A phenylalanine on a helix of the target, a pyridoxamine 5'-phosphate oxidase-related FMN-binding protein from Actinomycetota, was the landmark of this site: side chains from separate helices of a 68-residue minibinder gathered around it. Everything said here about binding, structures and outcomes alike, was computed rather than measured.

Target sequence: MLTVDAHELARTALDLLRRNPYGFLTTVAGGVPHTRLVQHLAVEDDATVWIGTSPRSRKAAEVADNAQVCFAVEDRAAFAYVAVQATSSLVHAEEERVARWREGLEAFFPDGPRGDDFVLLRLAPVRLELMSFVHGVHPDPYGLLPAVLGRSDDGWAVLPARRE

Starting binder sequence: SEDALEIFVRVKKEAEKNDPKLFKEVKKLLKALRKSTSDGVKVLKKIDPKFKEELAHVVLYMSNMLHN

Computed backbone of the complex, before any changes:
């Protein structure tokens, strides 16, 4: 049995998320997954992911109807990926929009972070799945199953690679 | 390693300083892209081919940010 440290796995997932600003966001509409390539604006230490968008976008409408999402990044050089299962919410709060604003966004949102045309998606992570050959995250010698982290009261807990 | 916002900011600043024709085309691209992906693509097709690839990546991520 491999010795697995949940804190080290969570740090690896964070590093992969932060180093790879582009990912695939999957939303669900009528039981059907819809995936698009997006750039995240921020990743917090607890793996909360922030994405900027228009309140009129397809993803914003879908998240408002079904909060379940997946956000996944690949790191080709590390032979690695992270998949974040999350509960998403639309965040209109001015202080949050100002805090996550980045230079260049004014080209797409000309009224600025406080404008009616800019909103945030907050992805509150519930489960992380990851594999990284560079970081040695491949249980057993053949590395065919991802490491799985589930949300716990004050951090992350390692889960079996299978359900249950 | 630059993300799409950083690439865009760099290209826009360089165009503003050194290439007034490109700068006008970038502003036109942004206005069109805010309206629709299709309008943005039409403008992108007319831009100098040497900048087209970088701007296409930016258009992809921005179109998804705004519309998808």
């Amino acid at each position: 049995m491999l010795t697995v440290d949940a804190h080290e796995l969570a740090r690896t997932a964070l590093d992969l998320l932060r180093r790879n600003p582009y990912g695939f966001l999957t939303t669900v509409a009528g039981g059907v997954p819809h995936t698009r390539l997006v750039q995240h604006l921020a990743v917090e230490d607890d793996a909360t992911v922030w994405i900027g968008t228009s309140p009129r976008s397809r993803k914003a409408a879908e998240v408002a109807d079904n909060a379940q999402v997946c956000f996944a990044v690949e790191d080709r050089a590390a032979f690695a990926y992270v998949a974040v299962q999350a509960t998403s919410s639309l965040v209109h709060a001015e202080e949050e929009r100002v805090a996550r604003w980045r230079e260049g966004l004014e080209a797409f949102f000309p009224d600025g972070p406080r404008g009616d045309d800019f909103v945030l998606l907050r992805l509150a992570p519930v489960r992380l799945e990851l594999m990284s050959f560079v970081h040695g995250v491949h249980p057993d010698p053949y590395g065919l199953l991802p490491a799985v982290l589930g949300r716990s009261d004050d951090g992350w807990a390692v889960l079996p690679a299978r359900r249950e | 390693s630059e993300d799409a916002l950083e690439i865009f900011v760099r290209v826009k600043k360089e165009a503003e300083k050194n290439d007034p024709k490109l700068f006008k085309e970038v502003k036109k691209l942004l206005k069109a892209l805010r309206k629709s992906t299709s309008d943005g693509v039409k403008v992108l097709k007319k831009i100098d081919p040497k900048f087209k690839e970088e701007l296409a990546h930016v258009v992809l991520y921005m179109s998804n940010m705004l519309h998808n």

That phenylalanine, Phe108, formed a nonpolar patch with the target's Leu105, Ala107 and Phe109. The binder's N-terminal end lay against target Tyr22, Gln39 and Arg102, its second helix met Phe108, and its fourth helix and tail ran past target Leu37 to Arg58 and Lys59. Each step applied an edit to the reference, meaning the best design so far, which at first was the starting binder.

Step 1, N64W, was disfavored by the calculation and was dropped. In the binder's fourth helix, Asn64 had rested against target Arg36 and hydrogen-bonded to the backbone of target Leu37. Tryptophan touched Leu37 but made neither of those interactions, and the salt bridge from binder Glu6 to target Arg102 also disappeared. A small amide probably suited this exposed strand backbone better than a large ring.

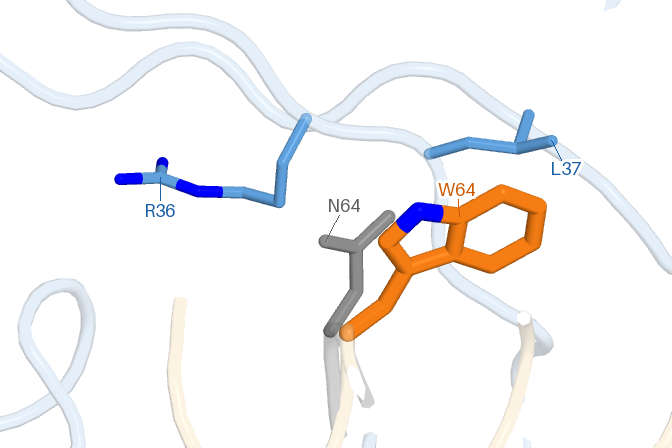
N64W, with the old side chain in gray, the new one in orange, and target Arg36 and Leu37 in blue. The close-ups each come from a single predicted structure, whose polar contacts are dashed; the text follows the consensus of the predictions, so the two can differ.

In step 2, M62W scored about level with the reference and was not kept. Met62, on the same binder helix, had touched target Phe108, while tryptophan also reached Leu105 and Phe109. Binder Leu60 gained contact with target Leu37, but binder Met65 lost target Leu105, so the ring may partly have taken over a surface that was already covered.

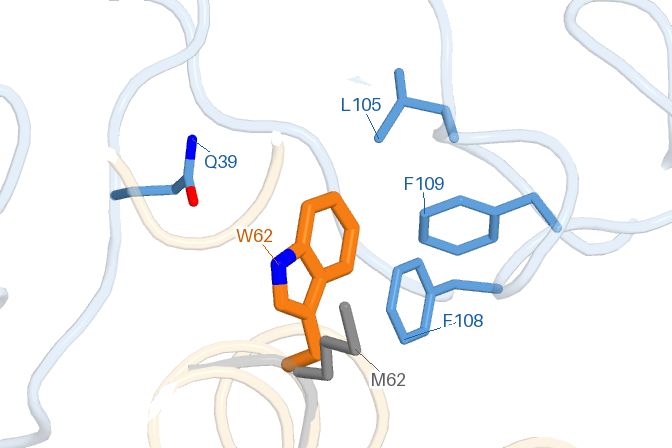
M62W beside target Gln39, Leu105, Phe108 and Phe109.

M65H, step 3, left computed binding essentially unchanged, and methionine stayed. Near the end of the fourth helix, binder Met65 had fitted against target Gly52, Leu105 and Phe109. Histidine lay against target Val38 and Gln39 instead, hydrogen-bonding to the backbones of Gln39 and Gly52. These new bonds plausibly offset the loss of nonpolar contact and of binder Glu6's salt bridge.

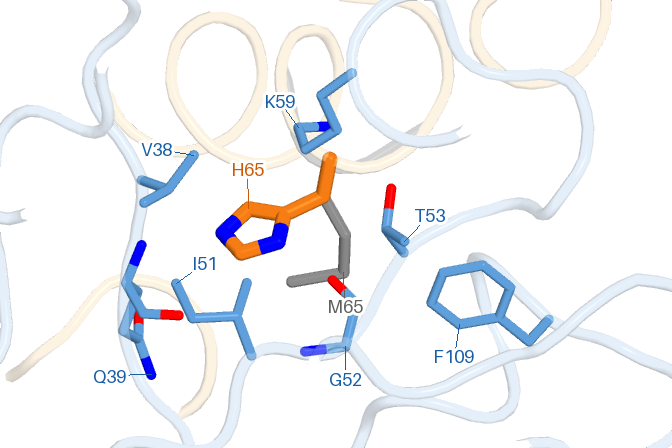
M65H among target Val38, Gln39, Gly52, Thr53, Lys59 and Phe109.

Step 4 introduced L66Q, which the calculation neither favored nor disfavored. Like the leucine before it, this fourth-helix glutamine leaned on target Phe108 and Phe109, and it added a hydrogen bond to the Phe108 backbone. That bond may only have repaid the cost of taking an amide out of water. The reference kept leucine.

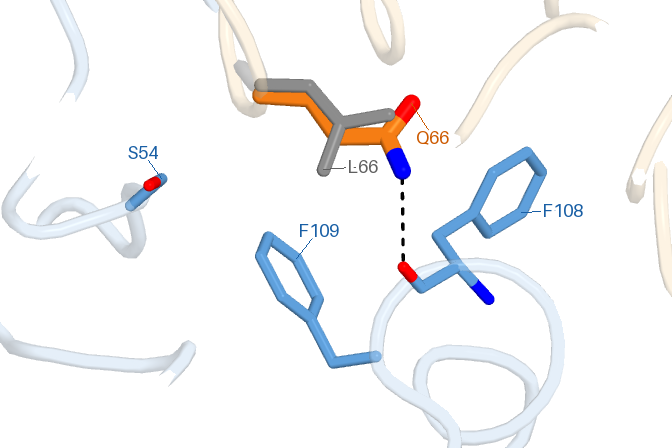
L66Q with target Ser54, Phe108 and Phe109.

With M65F in step 5, computed binding went down, and the edit was discarded. Phenylalanine kept contact with target Leu105 and gained Phe108, but it gave up Gly52 and Phe109, along with the backbone hydrogen bond to target Lys59. Methionine and histidine had both preserved that bond and reached Gly52, which suggested that the larger ring fitted this recess less well.

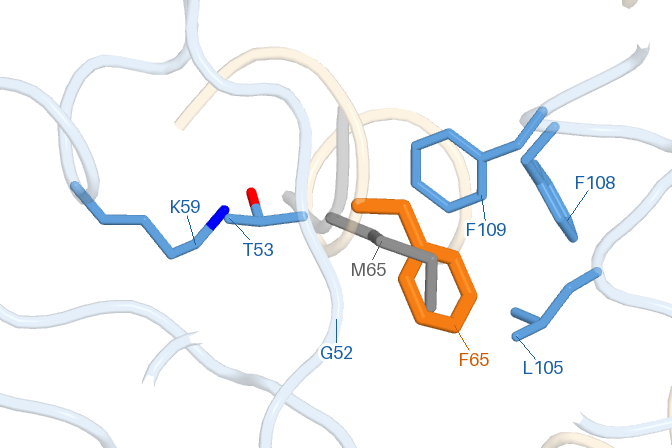
M65F amid target Gly52, Thr53, Lys59, Leu105, Phe108 and Phe109.

Y61V came out ahead in the prediction at step 6 and became the reference. From the fourth helix, binder Tyr61 had touched target Tyr22 and Leu37, whereas valine met Tyr22, Val38 and Gln39. Binder Leu5 now also reached target Gln39 and Phe108, and binder Leu60 reached target Leu37. The compact side chain seemed to let the surrounding binder settle more closely onto the target.

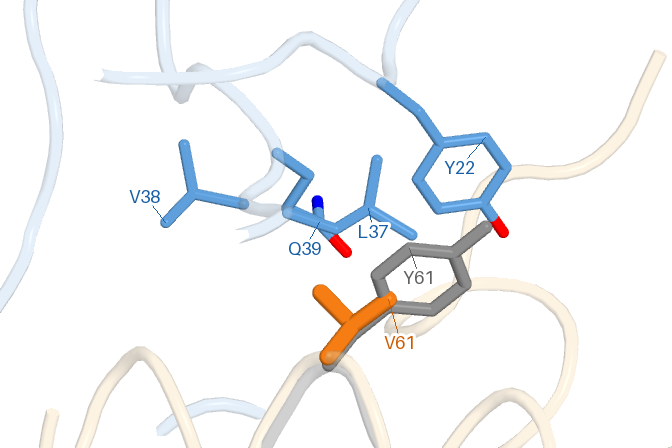
Y61V next to target Tyr22, Leu37, Val38 and Gln39.

The step 7 variant, L5R, was predicted to bind more weakly than this new reference and was set aside. In the binder's first helix, Leu5 had nestled among target Gln39, Arg102, Gly104, Leu105 and Phe108, with its backbone hydrogen-bonded to Gln39. Arginine bonded to the backbone of target Glu103 but lost Gln39 and Phe108. Despite some gains elsewhere, binder Asp3 also lost its hydrogen bond to Gln39, and binder Glu6 its salt bridge. A long cation was probably ill suited to a largely nonpolar spot beside Arg102.

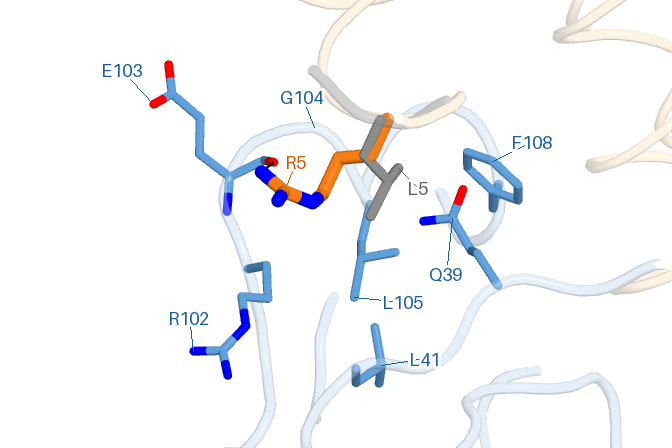
L5R among target Gln39, Arg102, Glu103, Gly104, Leu105 and Phe108.

Step 8, N68Y, made no appreciable difference to the prediction and was not retained. At the binder's C-terminus, tyrosine gave up asparagine's packing against target Arg36 and its hydrogen bond to target Arg58, and binder Leu60 parted from target Leu37. The backbone bonds to target Arg36 and Lys59 survived, so this position appeared to work mostly through its main chain.

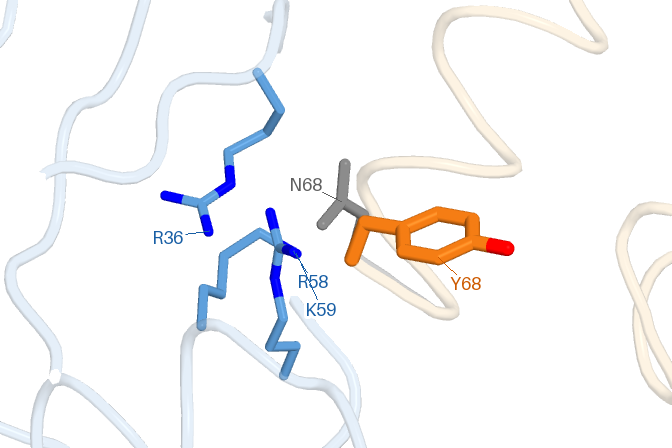
N68Y with target Arg36, Arg58 and Lys59.

In step 9, V61F scored below the reference, so valine remained. Phenylalanine touched target Tyr22, Leu37 and Val38 but not Gln39. Elsewhere, binder Leu33, Leu60 and Met65 lost their contacts with target Phe108, Leu37 and Gly52, respectively. With both tyrosine and phenylalanine behind valine, ring bulk was a likelier obstacle than the tyrosine hydroxyl.

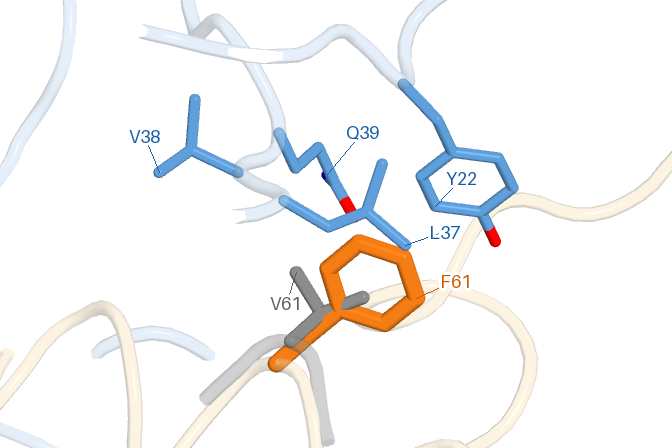
V61F beside target Tyr22, Leu37, Val38 and Gln39.

Computed binding held steady under K13Y, step 10, and the reference was unchanged. Lys13 in the binder's first helix had formed a salt bridge with target Glu103, while tyrosine found no lasting partner on the target. That ion pair apparently contributed little, as is common for charges that water can reach.

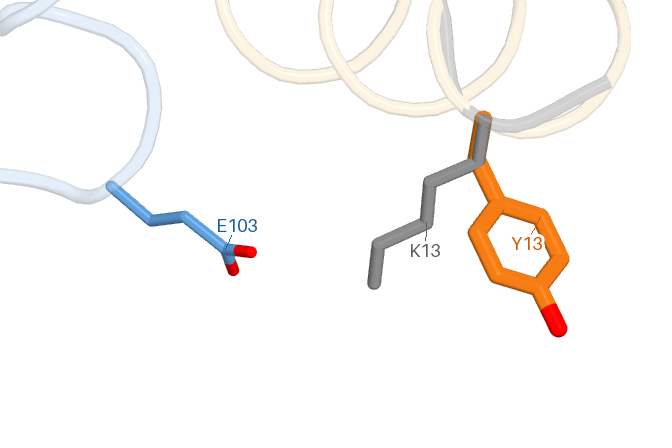
K13Y and target Glu103.

L5Y, in step 11, came out behind in the prediction and was dropped. Tyrosine retained most of leucine's neighbors and added target Leu41, but lost target Gly104 and the backbone hydrogen bond to Gln39. Binder Met65 gained target Phe108, while binder Phe8 and Leu30 came off it and Glu6 lost its salt bridge. Both larger replacements for Leu5 thus broke the same backbone bond, hinting at limited room there.

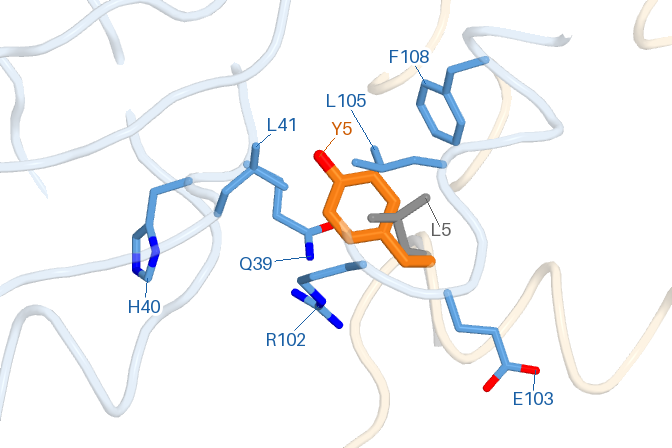
L5Y amid target Gln39, Leu41, Arg102, Leu105 and Phe108.

Step 12 made the edit D3E, which the calculation disfavored, so aspartate stayed. In the binder's N-terminal loop, glutamate preserved the hydrogen bond to target Gln39, the salt bridge to Arg102 and the contact with Pro21. It no longer touched target Tyr22, however, and binder Leu5 stopped packing against Gln39 and Phe108. Since the charge was the same, the extra methylene presumably nudged this segment out of place.

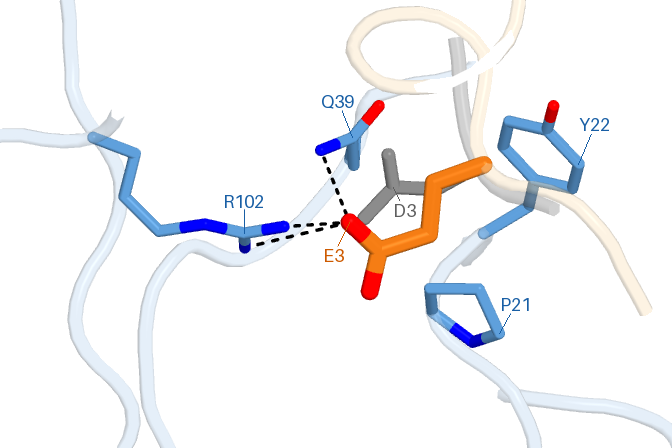
D3E with target Pro21, Tyr22, Gln39 and Arg102.

At step 13, R34V scored on a par with the reference and was not adopted. Arg34 in the binder's second helix had hydrogen-bonded to the backbone of target Ala107 and lain across Phe108 and Pro110. Valine kept only the Phe108 contact, and binder Glu6 again lost its bridge to target Arg102. Neither arginine's reach nor that bridge looked essential.

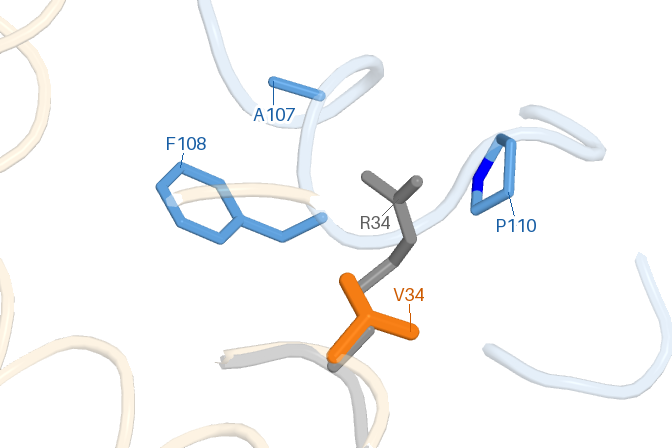
R34V next to target Ala107, Phe108 and Pro110.

The step 14 variant, P49S, was predicted to bind far more tightly and became the reference, with Y61V retained. Neither proline nor serine in this binder loop made sustained contact with the target. The only interface change was the loss of a main-chain hydrogen bond between binder Met65 and target Ser54, so the contacts did not explain the gain. An effect on the binder's own fold was one possibility.

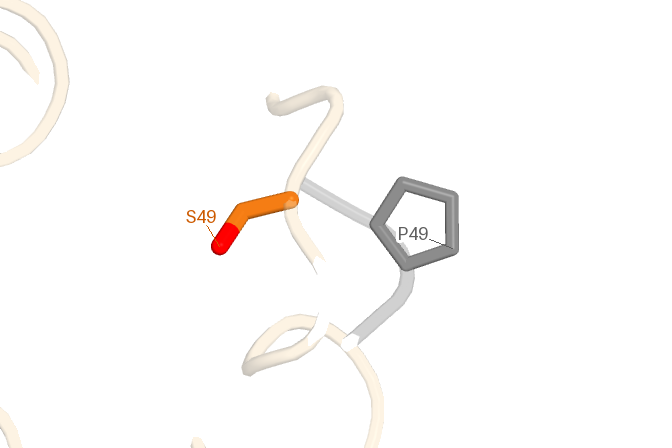
P49S, with no target residue near enough to be drawn.

Computed binding went down with L66E in step 15, and leucine was kept. Glutamate still lay against target Phe108 and Phe109, though binder Arg34 lost its contact with Phe108. Because the similarly shaped glutamine had been tolerated in an earlier reference, the likely cost was placing a negative charge against the aromatic patch.

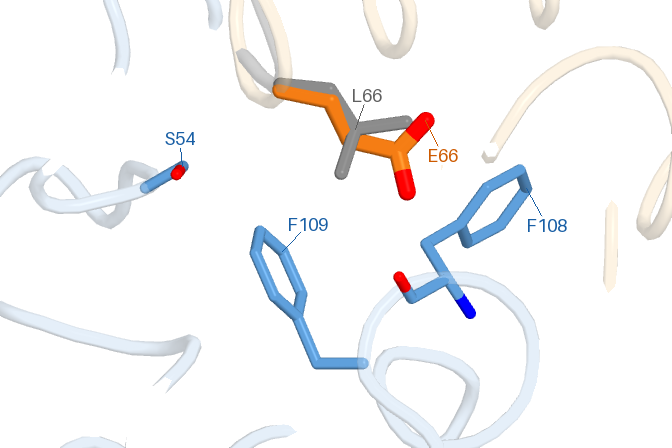
L66E beside target Ser54, Phe108 and Phe109.

Step 16, L30P, was favored by the calculation and carried forward. Proline in the binder's second helix touched target Ala107 and Phe108, just as leucine had. Binder Leu5 lost contact with target Arg102 and Phe108, and binder Leu33 with Phe108, so the contacts offered no clear reason for the gain. Proline often disturbs helices, which made this a result to generalize with caution.

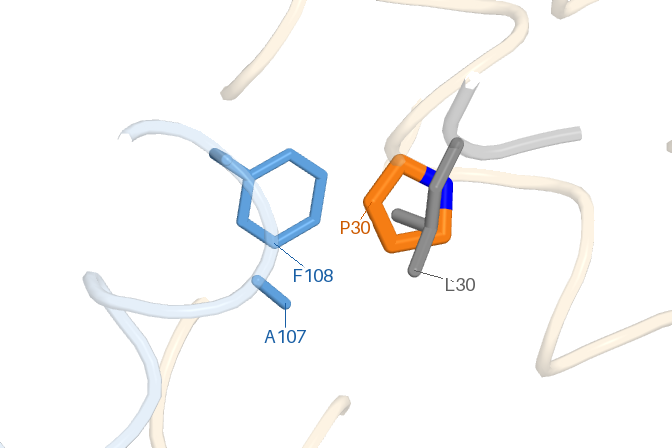
L30P with target Ala107 and Phe108.

The best design overall carried L30P/P49S/Y61V. It came out far ahead of the starting binder in the prediction, with a confidently modelled interface.

Final binder sequence: SEDALEIFVRVKKEAEKNDPKLFKEVKKLPKALRKSTSDGVKVLKKIDSKFKEELAHVVLVMSNMLHN

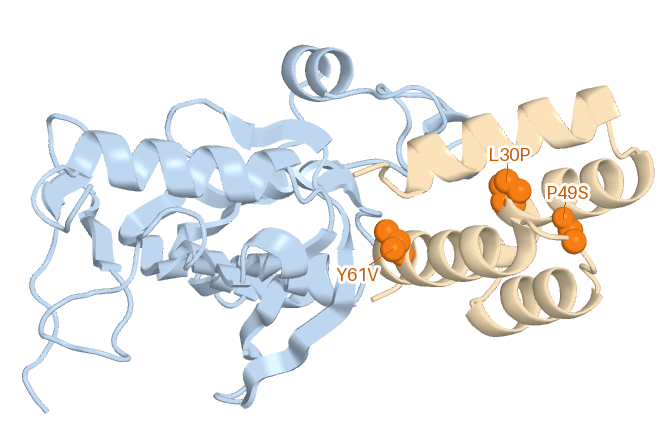
The whole final complex, with the target in pale blue, the binder in pale orange, and the side chains changed by L30P/P49S/Y61V as orange spheres.

Taken together, the predictions favored a binder that fitted closely around target Tyr22 and Gln39, using a short acid at binder position 3, leucine at 5 and a compact nonpolar residue such as valine at 61. Along the target's strands, they favored a small hydrogen-bonding amide at binder position 64 and methionine or histidine at 65, followed by a tail whose backbone bonded to target Arg36, Arg58 and Lys59. The patch around target Phe108 accepted uncharged partners: methionine or tryptophan at binder position 62, leucine or glutamine at 66, and, in this scaffold, proline over leucine at 30. Binder positions 13, 34 and 68 tolerated the replacements tried, while serine at 49, away from the interface, gave the largest predicted gain. The choices to avoid, by the same calculations, were aromatic rings at 5, 61 and 64, phenylalanine at 65, arginine at 5, a longer acid at 3 and a negative charge at 66.